The target is a nucleotidyltransferase domain-containing protein from Methanomicrobiales, and the sequence shown may be only one domain of it. The binder is a nanobody, a single antibody domain that grips mainly with three loops, CDR1, CDR2 and CDR3. Every structure and every verdict on binding here is computed; nothing has been measured in a laboratory.

Target sequence: MKEPDSLKSISVLTPSVLQVIIRRIVAATNPDKIILFGSYATGKPDKDSDLDLLVIMHSSEPRHRRAPIINRALAGLLIPKDILVYTPEEIEEWKDVPLAFITQVMKTGVVVYDKKQKVSEPGPV

Starting design: QVQLQESGGGLVQAGGSLRLSCAASGNKRSLLLMGWYRQAPGKERELVASILVTGFTDYADSVKGRFTISRDNAKNTVYLQMNSLKPEDTAVYYCAAMRGFSPDPDEIGEGSYDYWGQGTQVTVSS

The two are predicted to dock like this:
């Protein structure tokens, strides 16, 4: 029933912790999609693993300036994290380059939030 | 469109074990989160356990160490192994699933799940 109200002192990923993480990112940035990748996406992180999240959102900032708002939204999380932010246009630019890092993330990552999925679905079947 | 079908409920003596299963049909994509809720007479429905497609889990404190949730992503099926059952575990158990996390603050806890099964009765006699 209860989700944690704070990320403070949380060092282990669970479904409820991930839900809080995603909600905070969405509140801060209103992204199109969030994708979990890396060892957390395979379910087998070790103690040195980062929680790898790709956030896809519109931004006029250079890529290296996009993450701070997200890192602030996740303040208190003890799990080491690595936040990447790409725009939809950047994703589209690389979609046909199979060996590009971002294309691999899009193919193998776990989609944990998709704005379009929540807005548009009555599914016909 | 996604339909959840529970099985494995029944009557068991205290100290016994049951295994619940829940199969999802109607959609070929893996569901992000699957889980089990339960509701005893006169009580609110509560989370028992949940499991992400990646394998990470949550458990209610009352079942920790006794219940184990697992899933088979190829079959879109979630299982709940219930050991050391107690009379207070008596409830209707519901399978639930969601495709992705919701940003809506009104869709927290059980409200965040898109699909629900019909429920299966578990009765633990003393």
């Amino acid at each position: 029933m209860k989700e944690p109200d704070s990320l403070k002192s949380i060092s282990v990923l669970t479904p409820s912790v991930l839900q809080v993480i995603i909600r905070r990112i969405v509140a801060a940035t209103n992204p199109d999609k969030i994708i979990l990748f890396g060892s957390y996406a395979t379910g087998k992180p070790d103690k040195d693993s980062d929680l790898d999240l790709l956030v896809i959102m519109h931004s006029s900032e250079p890529r290296h300036r996009r993450a701070p708002i997200i890192n602030r939204a996740l303040a208190g999380l003890l799990i080491p994290k690595d936040i990447l932010v790409y725009t939809p246009e950047e994703i589209e630019e690389w979609k046909d380059v199979p060996l590009a890092f971002i294309t691999q993330v899009m193919k193998t990552g776990v989609v944990v939030y998709d704005k379009k999925q929540k807005v548009s679905e009555p599914g016909p079947v | 469109q996604v339909q959840l079908q529970e099985s494995g409920g029944g009557l068991v003596q205290a100290g016994g074990s049951l295994r619940l299963s829940c199969a999802a049909s109607g959609n070929k994509r893996s569901l992000l989160l699957m889980g089990w809720y339960r509701q005893a007479p006169g009580k609110e429905r509560e989370l028992v356990a949940s499991i992400l497609v990646t394998g990470f889990t949550d458990y209610a404190d009352s079942v920790k160490g006794r219940f184990t949730i697992s899933r088979d992503n190829a079959k879109n099926t979630v299982y709940l192994q219930m050991n050391s059952l107690k009379p207070e575990d008596t409830a209707v158990y519901y399978c639930a699933a969601m495709r992705g996390f919701s940003p809506d603050p009104d869709e927290i806890g059980e409200g965040s799940y898109d699909y629900w099964g019909q429920g299966t009765q578990v009765t633990v006699s003393s």

Residues are numbered sequentially along each chain, not by an antibody scheme.

In the starting design's predicted pose, all three loops touch the target. From CDR1, the binder's Leu32 rests against the target's Val112 and its Leu33 against Pro15. From CDR2, Leu52 covers the target's Pro15 and Leu18, Thr54 meets Ala41, and Phe56 fills a pocket lined by Leu13, Tyr40, Gly43 and Pro45. Nearby, the binder's Asp58 hydrogen-bonds to both the side chain and the backbone of the target's Ser16. CDR3 supplies Phe101, which lies among the target's Leu18, Gln19, Ile22 and Val112 and also pairs backbone to backbone with Val112. Further along, the binder's Asp114 forms a salt bridge with the target's Lys118. The site is thus largely greasy, with polar contacts around it.

Each round below changes the working design, which is replaced only when a variant ranks better.

Problem: The first round combines Leu32→Ile, Pro103→Ser and Ser112→Thr. In the starting design, Leu32 meets the target's Val112, Pro103 lies against Tyr113 and Lys118, and Ser112 only grazes Gln19. Does the trio help?

Solution: It ranks far worse, and the starting design stays in place. The prediction no longer settles on a dependable pose, so there are no new contacts to read. Isoleucine is as greasy as leucine but differently branched, which may matter here, yet the three substitutions cannot be separated.

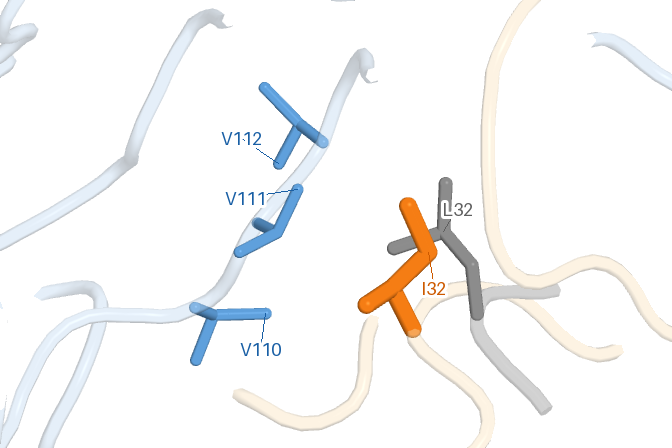
Close-up of Leu32→Ile with the target's Val110, Val111 and Val112; the old side chain is gray, the new one orange and the target's residues blue. These views use one predicted model apiece and draw its polar contacts as dashes; a bond that most other predictions lack is treated as absent in the text.

Problem: Now Leu32→Phe is made alone, again where the binder meets the target's Val112. What does a larger, aromatic side chain do?

Solution: This variant is predicted to bind much more weakly, so it is dropped. Phe32 keeps Val112 and even adds the target's Pro122. The contact list therefore doesn't explain the loss; one possibility is that the bulkier ring fits less comfortably.

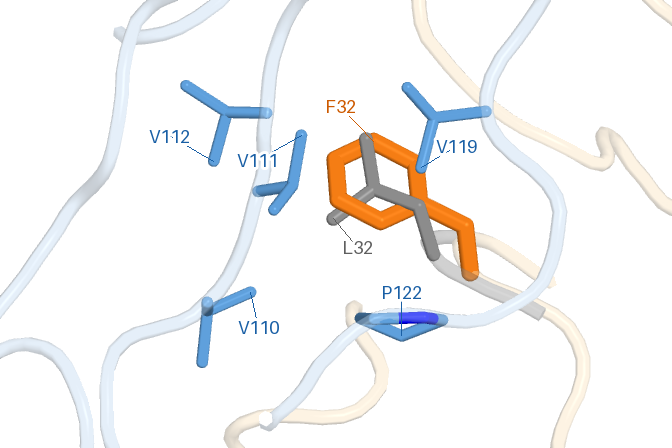
Close-up of Leu32→Phe with the target's Val110, Val111, Val112, Val119 and Pro122.

Problem: Three substitutions arrive together: Leu32→Asn, Asp58→Leu and Asp114→Ser. Leu32 touches the target's Val112. Asp58 packs against Thr14 and Pro15 and hydrogen-bonds to Ser16, while Asp114 holds the salt bridge to Lys118. How does the combination fare?

Solution: Binding is predicted to diminish greatly, and the working design is unchanged. No reliable pose emerges. The set removes a greasy contact and two acidic groups with polar partners, a plausible reason for the fall, though no single change can be blamed.

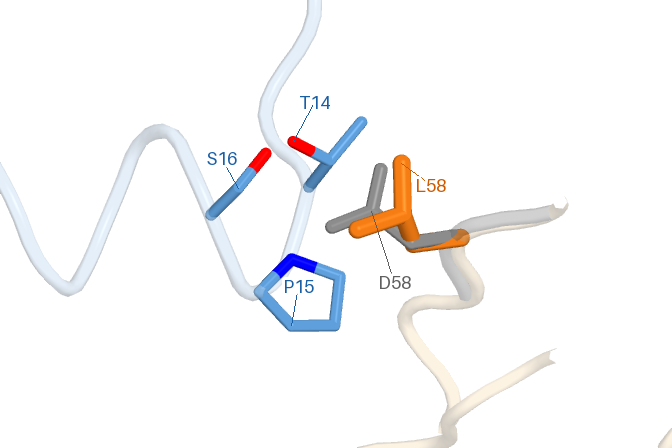
Close-up of Asp58→Leu, laid onto the earlier design's pose, with the target's Thr14, Pro15 and Ser16.

Problem: In CDR3, Pro105→Ser replaces a residue that has no lasting contact with the target. Can a substitution at such a position matter?

Solution: It ranks better, and the Ser105 variant becomes the working design. The backbone of Ser105 now hydrogen-bonds to the target's Gln19, as does the backbone of Ser102, and the binder's Ile108 packs against Pro15 and Gln19. Proline restricts both backbone movement and backbone hydrogen bonding, so its removal probably lets the loop make these contacts.

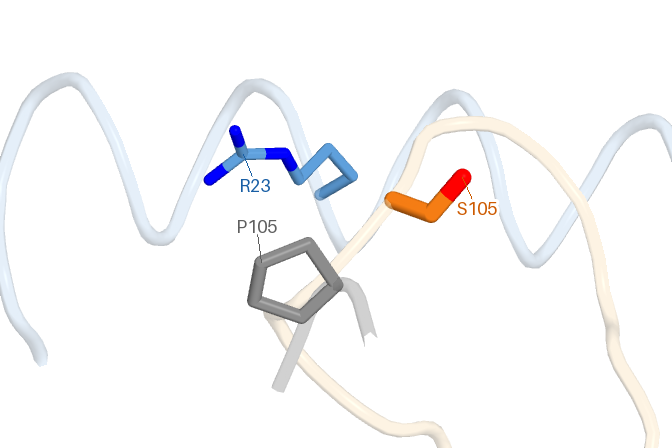
Close-up of Pro105→Ser with the target's Arg23.

Problem: The next round is Ile108→Pro. In the working design, Ile108 lies against the target's Pro15 and Gln19. Is one greasy residue as good as another?

Solution: The substitution is predicted to weaken binding, and Ile108 is kept. Pro108 still touches Gln19 but no longer reaches Pro15. The smaller, stiffer proline likely covers less of the greasy surface.

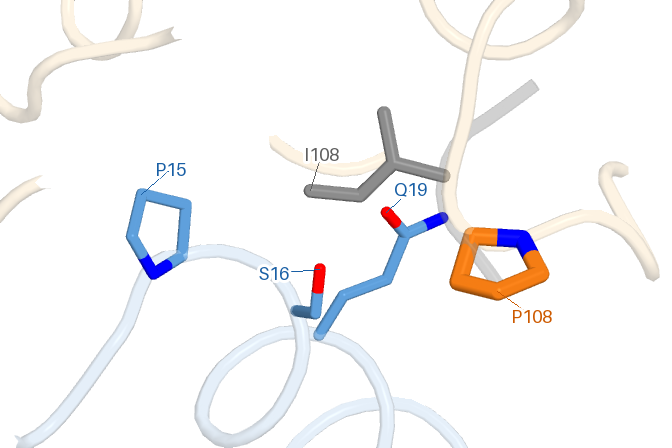
Close-up of Ile108→Pro with the target's Pro15, Ser16 and Gln19.

Problem: Phe56→Val shortens the CDR2 side chain that sits among the target's Leu13, Tyr40, Gly43 and Pro45. Is a small greasy residue enough?

Solution: The variant ranks far worse and is set aside. Val56 holds on to Leu13 and picks up Thr14, but loses Tyr40, Gly43 and Pro45. Around it, the binder's Leu52 loses Leu18, and Asp58 gains packing on Thr14 but gives up its hydrogen bond to the backbone of Ser16. Valine is probably too small to fill the space that phenylalanine occupies.

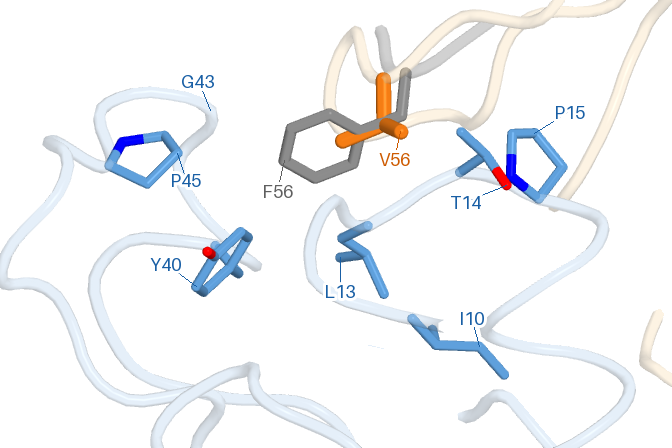
Close-up of Phe56→Val with the target's Ile10, Leu13, Thr14, Pro15, Tyr40, Gly43 and Pro45.

Problem: Phe101→Ser is made in CDR3. Phe101 packs on the target's Leu18, Gln19, Ile22 and Val112 and pairs with Val112 through its backbone. What happens when the ring gives way to a small polar group?

Solution: A large drop in binding is predicted, and Phe101 remains. The complex loses its dependable pose. Serine cannot supply the greasy surface of phenylalanine, which likely leaves this part of the interface without an anchor.

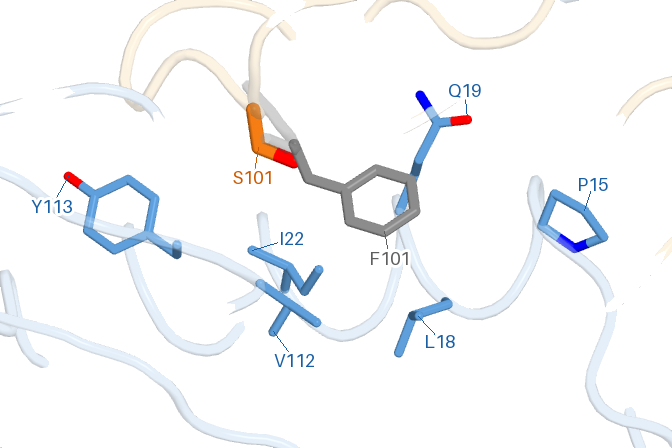
Close-up of Phe101→Ser with the target's Pro15, Leu18, Gln19, Ile22, Val112 and Tyr113.

Problem: Leu52→Tyr puts a larger, partly polar ring where leucine covers the target's Pro15 and Leu18. Does the added size pay?

Solution: It does not: the variant ranks far worse, and the working design stands. Tyr52 keeps Pro15 but loses Leu18, and the whole pose shifts. The binder's Arg29 gains a hydrogen bond to the backbone of the target's Met106, Thr54 trades Ala41 for Tyr40, and Phe56 trades Tyr40 for Thr14, while Leu33 loses Pro15. Tyrosine's bulk is the likely cause of the disturbance.

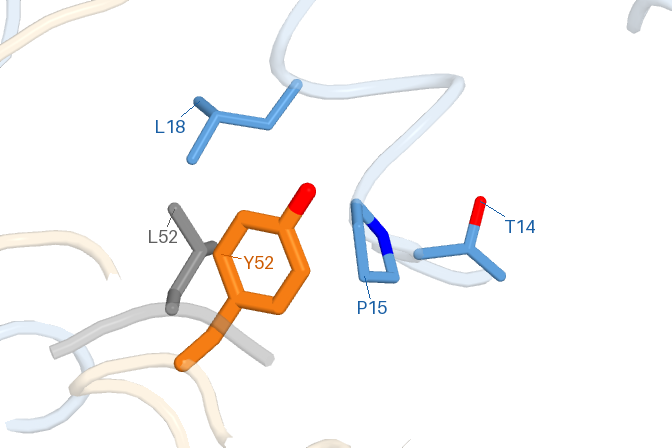
Close-up of Leu52→Tyr with the target's Thr14, Pro15 and Leu18.

Problem: Leu32→Gln, Arg99→Phe and Ser105→Gly are tried together. Leu32 packs on the target's Val112, Arg99 on Gln117, and the backbone of Ser105 hydrogen-bonds to Gln19. What does the exchange bring?

Solution: The trio is predicted to bind far more weakly and is not carried forward. Gln32 and Phe99 make only glancing contacts, and the backbone of Gly105 bonds to the target's Arg23 instead of Gln19. As the pose shifts, Asp58 loses both hydrogen bonds to Ser16; new packing by Leu33, Phe56 and Met98 does not make up for it. Polar glutamine suits greasy Val112 poorly, but its share of the loss is unknown.

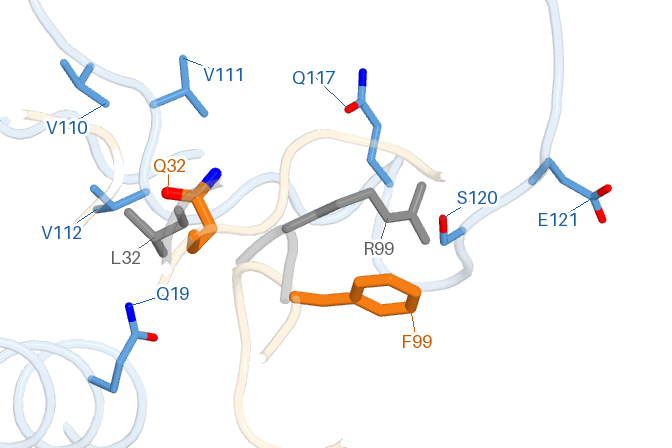
Close-up of Leu32→Gln and Arg99→Phe with the target's Gln19, Val110, Val111, Val112, Gln117, Ser120 and Glu121.

Problem: This round joins Leu33→Ser, Asp58→Ile and Arg99→Ser. Leu33 and Asp58 both pack on the target's Pro15, Asp58 also hydrogen-bonds to Ser16, and Arg99 lies on Gln117. Can the interface absorb all three?

Solution: The prediction says no: the variant ranks far worse, and the working design continues unchanged. The pose is again unreliable. Isoleucine cannot replace the hydrogen bonds of an acid, and serine offers little greasy surface, but the round doesn't show which loss counts most.

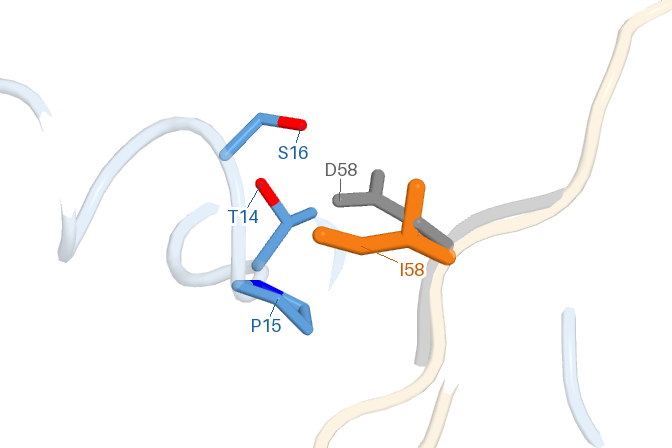
Close-up of Asp58→Ile, laid onto the earlier design's pose, with the target's Thr14, Pro15 and Ser16.

Problem: Leu33→Phe, Arg99→Thr and Phe101→Tyr come as a set. Leu33 touches the target's Pro15 and Arg99 touches Gln117, while Phe101 packs on Leu18, Gln19, Ile22 and Val112 and pairs with the Val112 backbone. Do the two aromatic replacements strengthen the grip?

Solution: Binding is predicted to weaken greatly, so none of the three is kept. Phe33 gains ground, packing on Thr14, Pro15 and Leu18, but Thr99 has no lasting contact and Tyr101 is left with only Tyr113. The pose shifts, and Leu52 loses both Pro15 and Leu18. Tyrosine's added polar group may sit badly in a greasy setting, although the effects remain entangled.

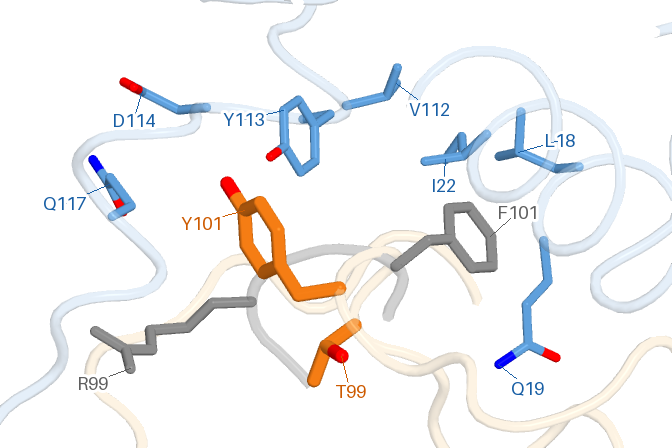
Close-up of Phe101→Tyr and Arg99→Thr with the target's Leu18, Gln19, Ile22, Val112, Tyr113, Asp114 and Gln117.

Problem: Gly100→Leu, Phe101→Leu and Pro103→Ala rework CDR3. Gly100 barely meets the target's Val112 and Gln117. Phe101 has the broad packing and backbone pairing already described, and Pro103 packs on Val26 and Tyr113 with a backbone hydrogen bond to Arg23. What is the net effect?

Solution: The triple variant ranks better and becomes the working design. Leu100 now packs on the target's Val111, Val112, Asp114 and Gln117. Leu101 covers less than the phenylalanine did, keeping Leu18 and the backbone pairing with Val112, and Ala103 keeps only Val26. The new greasy surface at position 100 plausibly offsets those losses, but the round cannot assign credit to any one substitution.

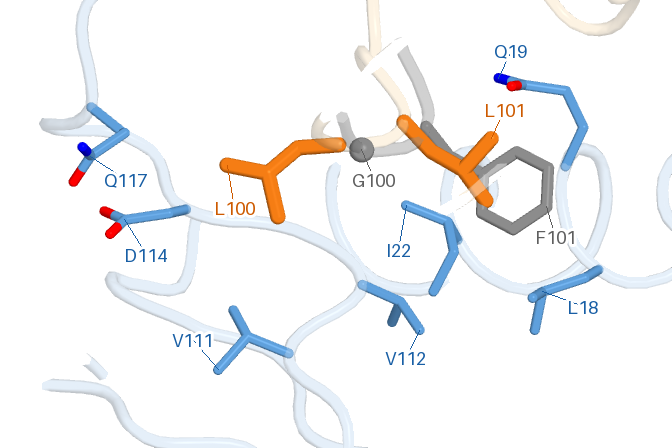
Close-up of Phe101→Leu and Gly100→Leu with the target's Leu18, Gln19, Ile22, Val111, Val112, Asp114 and Gln117.

Problem: Arg29→Val removes a positive charge from CDR1, where Arg29 only brushes the target's Glu121. Is so slight a contact expendable?

Solution: Apparently not, since the variant is predicted to bind more weakly, and Arg29 stays. Val29 has no lasting contact. Losing a positive charge near an acidic residue may contribute, but so faint a contact explains the result only in part.

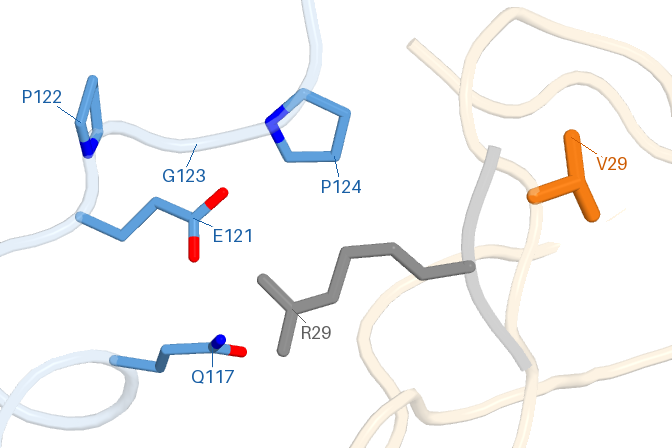
Close-up of Arg29→Val with the target's Gln117, Glu121, Pro122, Gly123 and Pro124.

Problem: Three CDR3 substitutions are combined: Ala103→Tyr, Asp106→Ile and Ile108→Lys. Ala103 packs on the target's Val26, Asp106 forms a salt bridge with Arg23, and Ile108 covers Pro15 and Gln19. Where does this lead?

Solution: To a far worse ranking, with the working design retained. Tyr103 merely grazes the target, Ile106 packs on Arg23 and Tyr113 without a salt bridge, and Lys108 finds no steady partner. Leu101 gains Gln19, Ile22 and Tyr113 but loses Leu18, while Leu100 loses Val111 and Val112. Giving up the charge pairing with Arg23 is a likely cost, though not one this round isolates.

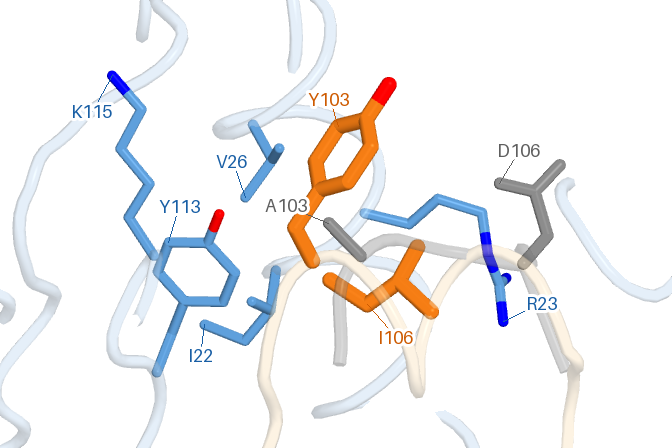
Close-up of Asp106→Ile and Ala103→Tyr, with the old binder laid onto the new pose, and the target's Ile22, Arg23, Val26, Tyr113 and Lys115.

Problem: Thr57→Trp places a large aromatic residue in CDR2, where Thr57 lightly touches the target's Thr14 and Pro15. Does it find more to hold?

Solution: The variant ranks about level with the working design and is not adopted. Trp57 makes the same light contacts with Thr14 and Pro15. The extra size seems to gain no real purchase on the target.

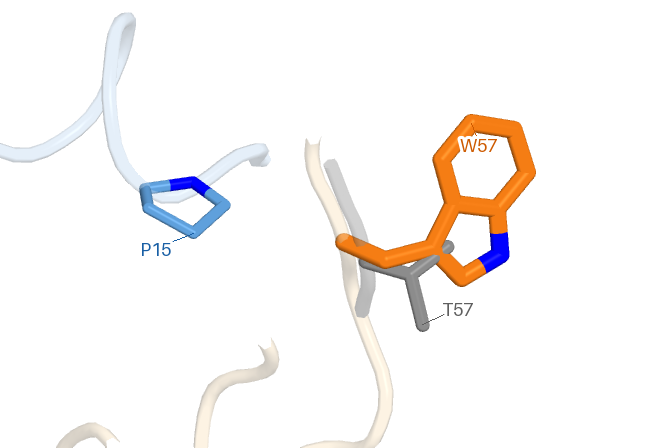
Close-up of Thr57→Trp with the target's Pro15.

Problem: Ile108→Arg returns to the CDR3 residue that packs on the target's Pro15 and Gln19. Can a long, charged side chain serve there?

Solution: It is predicted to diminish binding, and Ile108 is retained. Arg108 has no steady contact, and the backbone hydrogen bond from Ser105 to Gln19 disappears too. A charged group is probably a poor match for a place where isoleucine offers greasy packing.

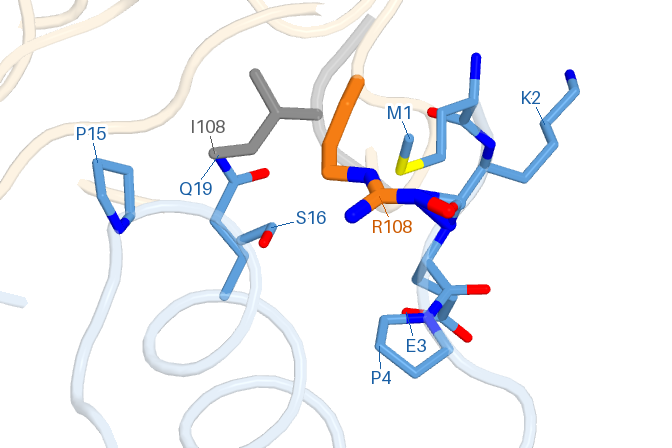
Close-up of Ile108→Arg with the target's Met1, Lys2, Glu3, Pro4, Pro15, Ser16 and Gln19.

Problem: Ser105→Tyr enlarges the residue whose backbone hydrogen-bonds to the target's Gln19. Does a ring add anything?

Solution: No clear change in binding is predicted, and Ser105 stays. Tyr105 keeps the backbone bond and also packs on Gln19. That added contact brings no visible benefit, perhaps because the backbone bond is the more useful part.

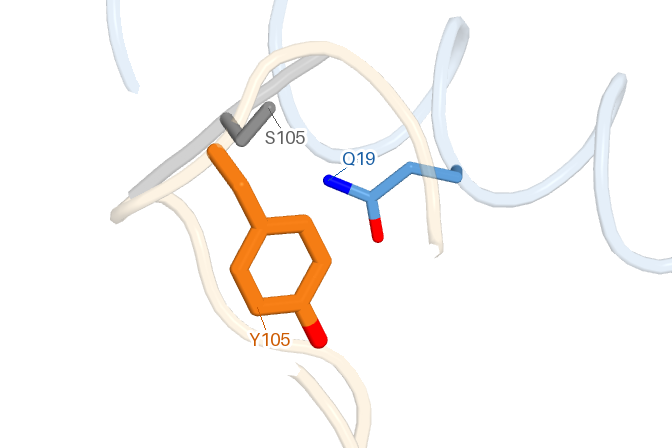
Close-up of Ser105→Tyr with the target's Gln19.

Problem: Thr54→Val swaps a polar CDR2 residue for a greasy one of similar size. Thr54 rests on the target's Ala41. Does the exchange improve the fit?

Solution: The two rank about the same, so Thr54 remains. Val54 keeps Ala41 and adds Leu36 and Val110. More greasy contact is chemically reasonable here, but the listed contacts don't explain why it yields no gain.

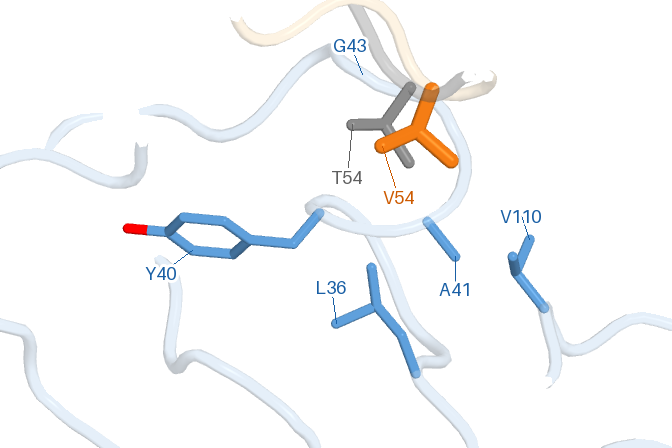
Close-up of Thr54→Val with the target's Leu36, Tyr40, Ala41, Gly43 and Val110.

The working design at this point is the overall best. It differs from the starting design by Pro105→Ser, Gly100→Leu, Phe101→Leu and Pro103→Ala, and it ranks far better than that start.

Final design: QVQLQESGGGLVQAGGSLRLSCAASGNKRSLLLMGWYRQAPGKERELVASILVTGFTDYADSVKGRFTISRDNAKNTVYLQMNSLKPEDTAVYYCAAMRLLSADSDEIGEGSYDYWGQGTQVTVSS

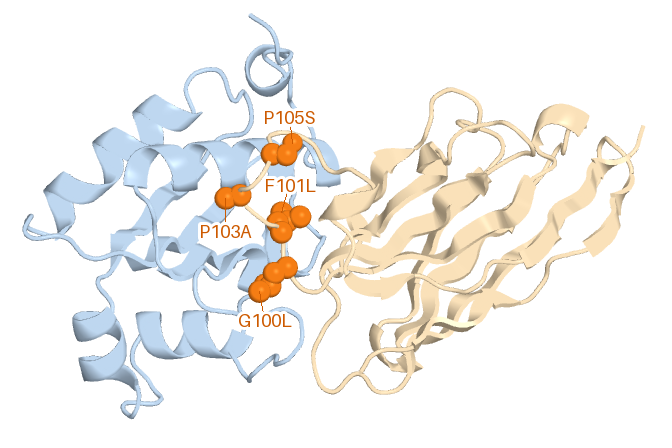
The whole final complex, with the target in pale blue, the binder in pale orange, and the side chains that differ from the start shown as orange spheres.

What does this target want from a binder? The predictions favor a fitted greasy surface with a few well-placed polar contacts. At binder position 32, leucine against the target's Val112 is the only residue that holds up: phenylalanine fails alone, while isoleucine, asparagine and glutamine fail in combinations. Leucine is also favored at 52, over Pro15 and Leu18, where tyrosine disrupts the pose. Position 56 calls for a large aromatic side chain in the pocket of Leu13, Tyr40, Gly43 and Pro45; valine falls short.

In CDR3, position 101 needs a greasy residue. Serine fails alone and tyrosine fails in company, while leucine works alongside Leu100 and Ala103. Leu100 adds packing on the Val111 and Val112 strand, but its separate value is untested. Position 108 favors isoleucine over proline or arginine, and lysine also fares badly as part of a set. At 105, serine and tyrosine both keep the backbone bond to Gln19 and rank alike, whereas proline does worse.

The polar lessons are less certain. Asp58 beside Ser16 and Asp106 beside Arg23 look worth keeping, but both were replaced only in combinations. The same caution applies to leucine at 33. Arg29 merits keeping despite its faint contact. Positions 54 and 57 tolerate the changes tried without reward. Above all, the predictions advise against putting polar or charged groups into the greasy core, and against assuming that a bigger side chain or a longer contact list means tighter binding.